# Fitting a nanobody to an InsJ-like helix-turn-helix domain

The starting design is a nanobody that rests all three of its binding loops, the CDRs, against a mostly helical surface. Its target is the insertion element IS150 protein InsJ-like helix-turn-helix domain-containing protein from Eubacteriales, or possibly one domain of it. Every structure and outcome here is a computed prediction, and nothing has been measured in an assay.

Target sequence: MPKGKPNKKYTGEFKQKVVETIQANKLSYSEATRIYDIRDIGIIHRWERIYLEEGPEGLYVERRGRACSVNGVIDL

Starting nanobody: QVQLVESGGGSVQAGGSLRLSCVASGDISNIFMMGWFRQAPGKEREGVAALKVWTGRTYYADSVKGRFTVSLDNAKNTVYLQMNSLKPEDTALYYCAARFFSRNLGFRPENMNYWGQGTQVTVSA

The predicted pose of the binder on its target:
């Protein structure tokens, strides 16, 4: 259970815009955080990974809690 | 092709308020920044207020901080400039402007891709 501030929630549209801008302009993740006023560089890395693996549709899926789901993913 | 149409200009006494509107239409999905410039007779066009359309972060000229507020209504594709505590030196032709993303460009007249026609604001003493 998180004890601090709630995580900022981003729309799928915003995530897609960020990732596609990075790719089109060959931005570093650090540049993208400054340009898009994002505090956590790691979240951009995750968005790009999702985009590359699942396409832009993957960025519109709510993943909190589901990343810890009981879908049988066990410590492998 | 983007079209920007300003409205809301007019005459007001010092201390008064006006709200300018700028409606964007056309291929607006790639606009990165929008905002307002102004030009008084015999002066260079200067930046007044701007925002990043995707994040909402705002920027203001020092001369208008605390008096003017720039905002965006995404549902209407409209950028507003709320001008409070107006002074005679705010008298100018106000232009809405927009630009695409570029890594190294600031909010300057020479970097804008699209301009509105301008709306006159006149503040009398």
């Amino acid at each position: 259970m998180p004890k601090g501030k709630p995580n900022k929630k981003y729309t799928g549209e915003f995530k897609q815009k960020v990732v596609e801008t990075i790719q089109a302009n060959k931005l570093s993740y650090s540049e993208a955080t400054r340009i898009y006023d994002i505090r956590d560089i790691g979240i951009i890395h995750r968005w790009e990974r999702i985009y590359l693996e699942e396409g832009p549709e993957g960025l519109y899926v709510e993943r909190r809690g589901r990343a810890c789901s009981v879908n049988g993913v066990i410590d492998l | 092709q983007v079209q920007l149409v300003e409205s809301g200009g007019g005459s007001v006494q010092a201390g008064g308020s006006l709200r300018l509107s700028c409606v964007a239409s056309g291929d607006i999905s790639n606009i990165f920044m929008m905002g307002w410039f102004r030009q008084a007779p015999g002066k260079e066009r200067e930046g007044v207020a701007a925002l990043k359309v995707w994040t909402g972060r705002t920027y203001y000229a020092d001369s208008v901080k605390g008096r003017f507020t720039v905002s965006l209504d995404n549902a209407k594709n409209t950028v507003y400039l709320q001008m409070n505590s107006l002074k005679p030196e705010d008298t100018a032709l106000y232009y809405c402007a927009a630009r695409f993303f570029s890594r190294n460009l600031g909010f300057r007249p020479e970097n804008m891709n699209y301009w509105g026609q301008g709306t006159q604001v006149t503040v009398s003493a």

Residues are numbered sequentially along each chain, without an antibody numbering scheme. CDR1 reaches the target's K17, I35 and Y36. CDR2 covers a patch running from the target's E13 and F14 to D37, while CDR3 lies over its T21, N25, L27 and E31. Each mutant carries replacements in the nanobody and is compared with the reference, the best design so far.

## Across the three loops

The binder's F32 rests against the target's I35 and Y36, and its R57 forms a salt bridge with target D37. What does F32Y+R57H do?

Result: It is predicted to weaken binding greatly, and no reliable placement emerges. An added hydroxyl may fit poorly at 32, or histidine may replace arginine poorly, but the pair cannot tell us which.

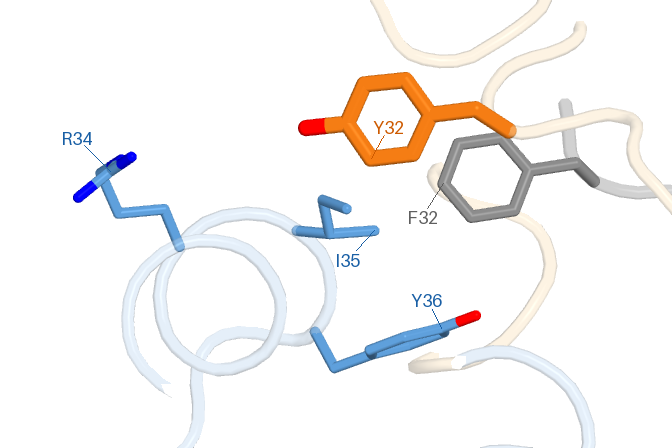
F32Y beside target R34, I35 and Y36, with the old side chain gray, the new one orange and target residues blue. In every panel, a dashed line is a polar contact in that particular model; the text goes by what most predictions agree on, which may be fewer bonds.

In CDR3, R103 hydrogen bonds to the backbone of the target's N25 and K26, lies against L27 and pairs with E31. How does R103P fare?

Result: The predicted effect is strongly negative, leaving the docking uncertain. Proline has neither arginine's reach nor its charge, and it may also bend the loop.

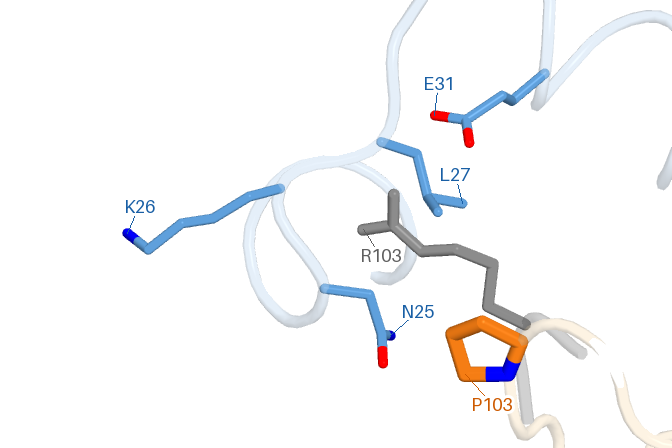
R103P with target N25, K26, L27 and E31.

The binder's N30 hydrogen bonds to target K17. What if it changes along with R57, the partner of target D37, in N30Y+R57L?

Result: This mutant is far inferior by the score and finds no dependable position. Bulk beside the lysine or a nonpolar group beside the aspartate could be responsible.

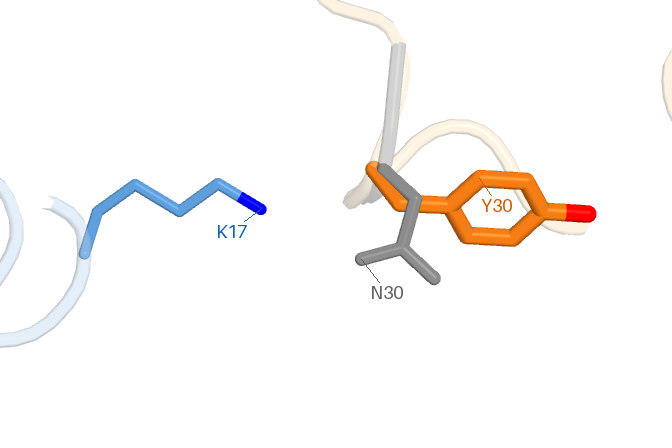
N30Y laid onto the earlier design's pose, near target K17.

The binder's T55 touches the target's F14 and Y36 and hydrogen bonds to D37. Its F101 lies across the target's T21, N25, L27 and I35. What comes of T55F+F101N?

Result: The pair is predicted to destabilize the complex severely, and its contacts cannot be trusted. A ring may crowd position 55, while asparagine probably covers less of the largely nonpolar patch under 101.

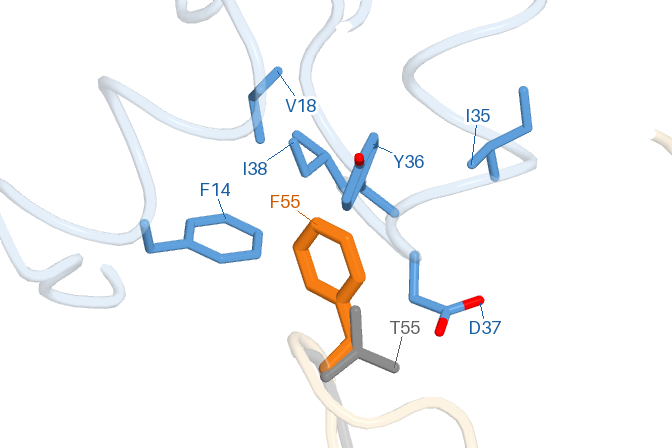
T55F overlaid on the earlier pose, among target F14, V18, I35, Y36, D37 and I38.

Back in CDR1, what happens when N30D alone turns the amide bonded to target K17 into an acid?

Result: It is predicted to strengthen binding, and this mutant becomes the reference. D30 only grazes the lysine, so direct contacts do not explain the gain. Longer-range attraction between opposite charges is one possibility.

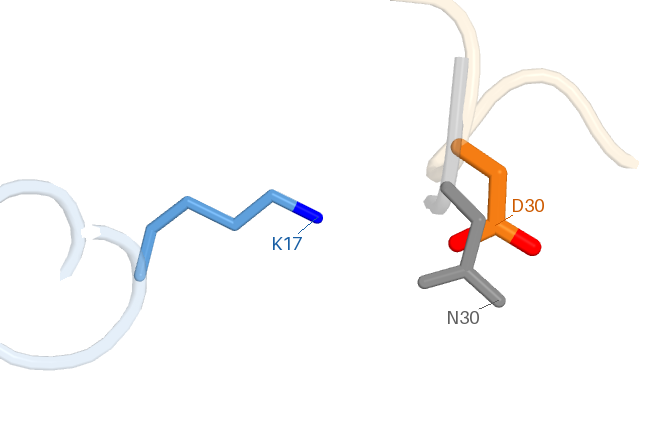
N30D next to target K17.

T55V+F101N removes the hydroxyl facing target D37 and the ring covering target L27 and I35. How does this combination compare?

Result: It is far inferior by the score, with no convincing arrangement of the chains. Valine is about the size of threonine, so crowding is unlikely. Suspicion falls on F101N, now shared by two poor mutants, although it is never tested alone.

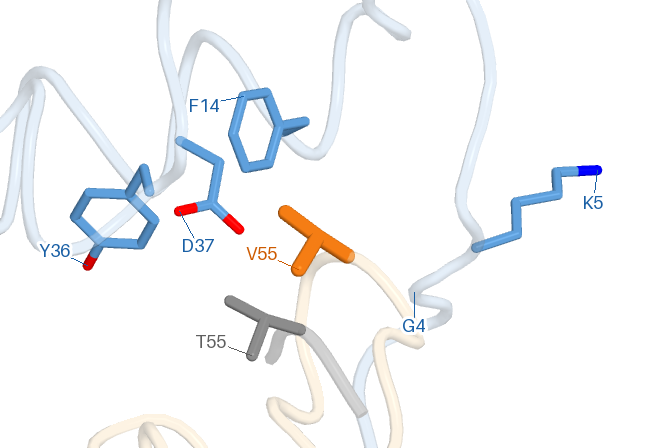
T55V with target G4, K5, F14, Y36 and D37.

## CDR1 and the target's K17 helix

The binder's S29 just brushes target K17, while its F32 leans on target I35 and Y36. What is the effect of S29W+F32E?

Result: The pair is predicted to stabilize the complex, and both replacements join N30D in the reference. W29 lies along the target's E13, Q16 and K17, and its backbone hydrogen bonds to that lysine. E32 forms a salt bridge with target K17 and a hydrogen bond with Y36.

The nanobody also shifts. Its K52 loses links to the target's R34 backbone and D37, and its T55 leaves target F14. The added surface and charge pairing plausibly outweigh these losses, though neither replacement can be credited alone.

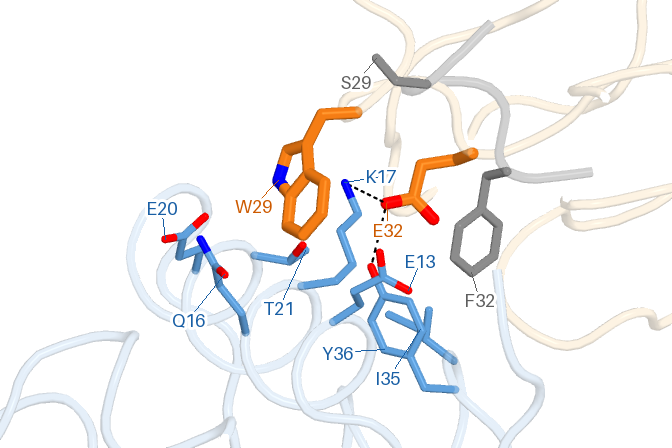
S29W+F32E with target E13, Q16, K17, E20, T21, I35 and Y36.

## Around the target's D37 and K17

The binder's T55 now sits against target Y36 and D37. Does the longer side chain of T55Q make a difference?

Result: Predicted binding is essentially unchanged, so the reference stays. Q55 keeps both neighbors and hydrogen bonds to the backbone of target I35, but the binder's W54 loses contact with target Y36. The two changes may cancel.

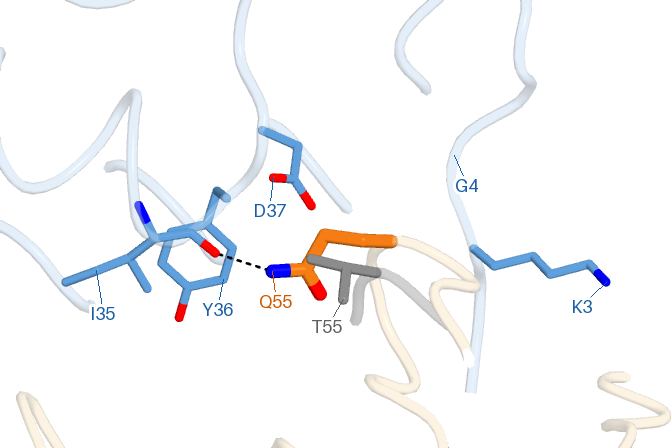
T55Q with target K3, G4, I35, Y36 and D37.

Next to that same threonine, the binder's G56 has no steady contact with the target. What does T55H+G56L bring?

Result: A large negative effect is predicted, and the binding geometry is unresolved. Histidine may fit badly, or the loop may need a backbone shape that glycine adopts more easily than leucine.

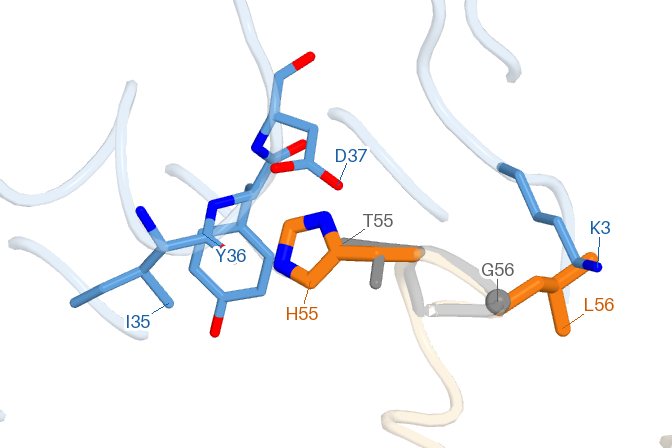
T55H+G56L placed on the earlier pose, near target K3, I35, Y36 and D37.

The binder's D30 makes only glancing contact with target K17. What if D30N restores the original asparagine?

Result: The reversal is predicted to weaken binding sharply, with no trustworthy placement. So faint a contact does not explain the size of the drop. Still, both directions of this swap favor aspartate, which suggests that its charge matters.

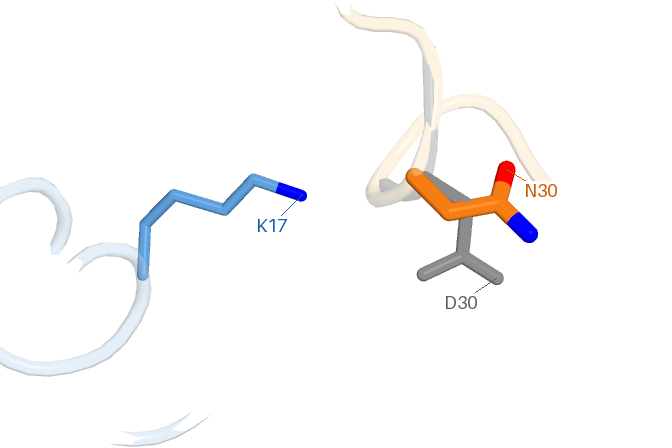
D30N superimposed on the earlier pose, beside target K17.

T55S+G106D trims a methyl group from the residue against target Y36 and D37, and adds an acid at a CDR3 position with no lasting target contact. How does it fare?

Result: This mutant is superior by the score and becomes the reference. S55 hydrogen bonds to target D37, the binder's K52 regains its links to the target's R34 backbone and D37, and its R57 settles against D37 too. D106 has no steady partner on the target. Serine may let CDR2 sit closer, but an indirect contribution from D106 cannot be excluded.

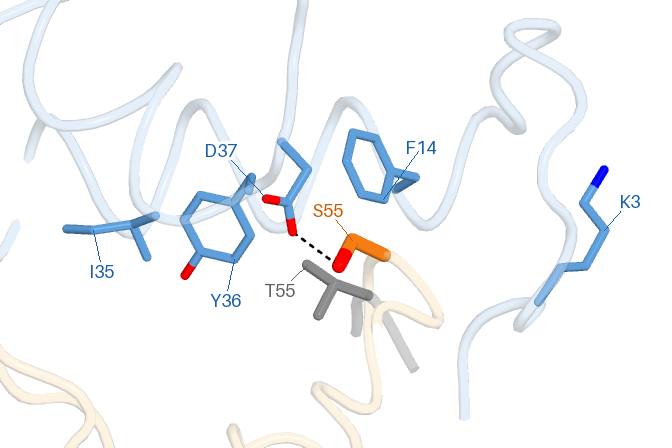
T55S with target K3, F14, I35, Y36 and D37.

## CDR2 at the target's F14 and Y36

The binder's W54 nestles among the target's E13, F14, K17 and Y36. What happens with a different aromatic ring, W54Y?

Result: It is predicted to destabilize the complex greatly, and the nanobody has no well-defined position. Tyrosine's single ring probably cannot span the surface that tryptophan covers.

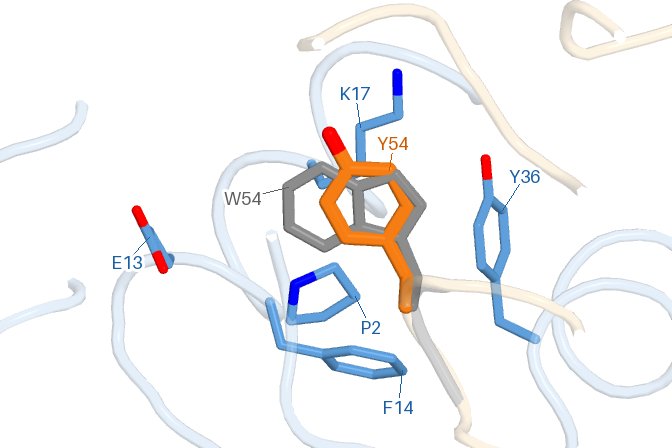
W54Y laid onto the earlier pose, with target P2, E13, F14, K17 and Y36.

And what about W54V, which offers that same target patch a compact, branched side chain?

Result: Here too the predicted effect is strongly negative, without a reliable pose. Together, the two mutants suggest that being aromatic or nonpolar is not enough, and that tryptophan's size and shape matter.

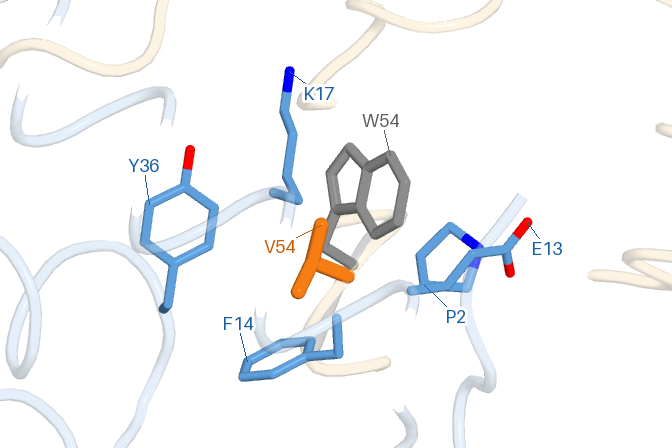
W54V overlaid on the earlier pose, with target P2, E13, F14, K17 and Y36.

## The salt bridges of CDR1 and CDR2

The binder's K52 hydrogen bonds to the backbone of target R34 and I35 and pairs with D37. What does K52M, similar in length but uncharged, do?

Result: It is far inferior by the score, and no clear docking is found. Backbone carbonyls at the end of a helix and a nearby acid make a natural site for lysine's positive tip, and methionine likely leaves them unsatisfied.

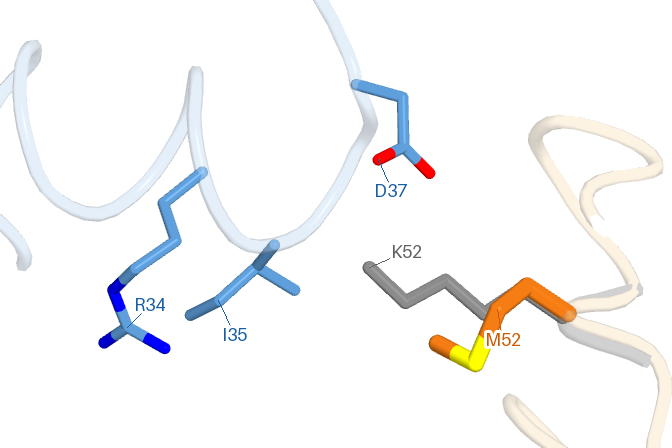
K52M placed on the earlier pose, near target R34, I35 and D37.

The binder's E32 pairs with target K17 and both touches and hydrogen bonds to Y36. How does E32V compare?

Result: It is predicted to weaken binding. V32 scarcely reaches either target residue. The binder's D30 picks up a salt bridge to K17, apparently without making up the loss, which supports a contribution from glutamate itself.

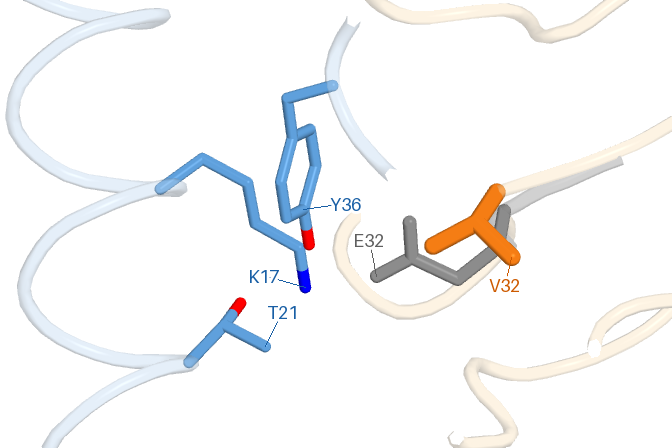
E32V with target K17, T21 and Y36.

The binder's R57 lies against target D37 and forms a salt bridge with it. What follows from R57S?

Result: The predicted effect is about neutral, and the reference keeps arginine. S57 hydrogen bonds to target D37, while the binder's W29 loses contact with target E13. With K52 also serving that aspartate, a small polar partner at 57 may be enough.

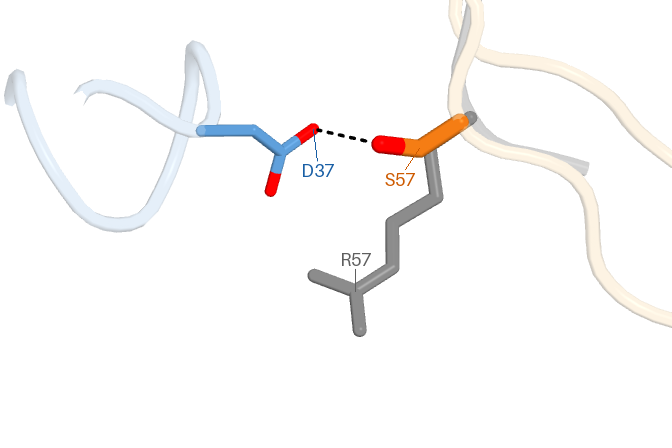
R57S beside target D37.

## What this target wants from a binder

The best design overall carries S29W+N30D+F32E+T55S+G106D. It is far superior to the start by the score, and its interface is predicted with confidence.

Final nanobody: QVQLVESGGGSVQAGGSLRLSCVASGDIWDIEMMGWFRQAPGKEREGVAALKVWSGRTYYADSVKGRFTVSLDNAKNTVYLQMNSLKPEDTALYYCAARFFSRNLDFRPENMNYWGQGTQVTVSA

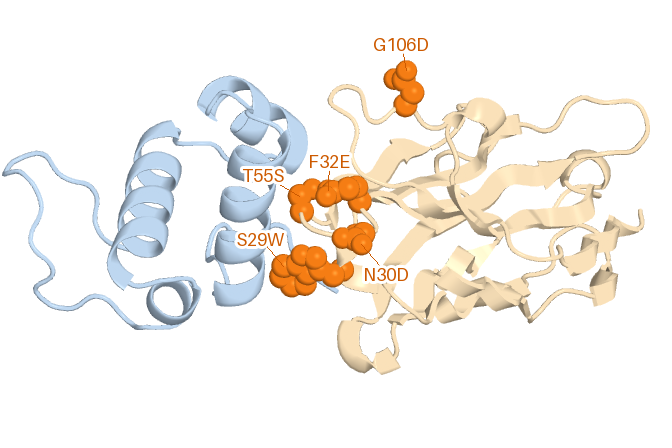
The whole final complex, with the target pale blue, the binder pale orange and side chains that differ from the start as orange spheres.

Around the target's K17, the predictions favor broad rings and negative charge. On the binder, that means tryptophan at 54, glutamate at 32 and aspartate at 30, each supported by single replacements. W29 adds cover along the same helix, though its separate contribution is unknown.

Around the target's D37, they favor hydrogen bond donors: lysine at binder position 52, serine at 55 (tested only with D106), and arginine or serine at 57. In CDR3, they favor keeping R103 to reach the target's E31 and nearby backbone, and probably F101 to cover the target's L27 and I35.

The predictions argue against shrinking the binder's W54, removing the charge at 30, 32 or 52, and putting proline at 103. Rings at 55, leucine at 56 and asparagine at 101 also look risky, although that evidence comes only from paired replacements.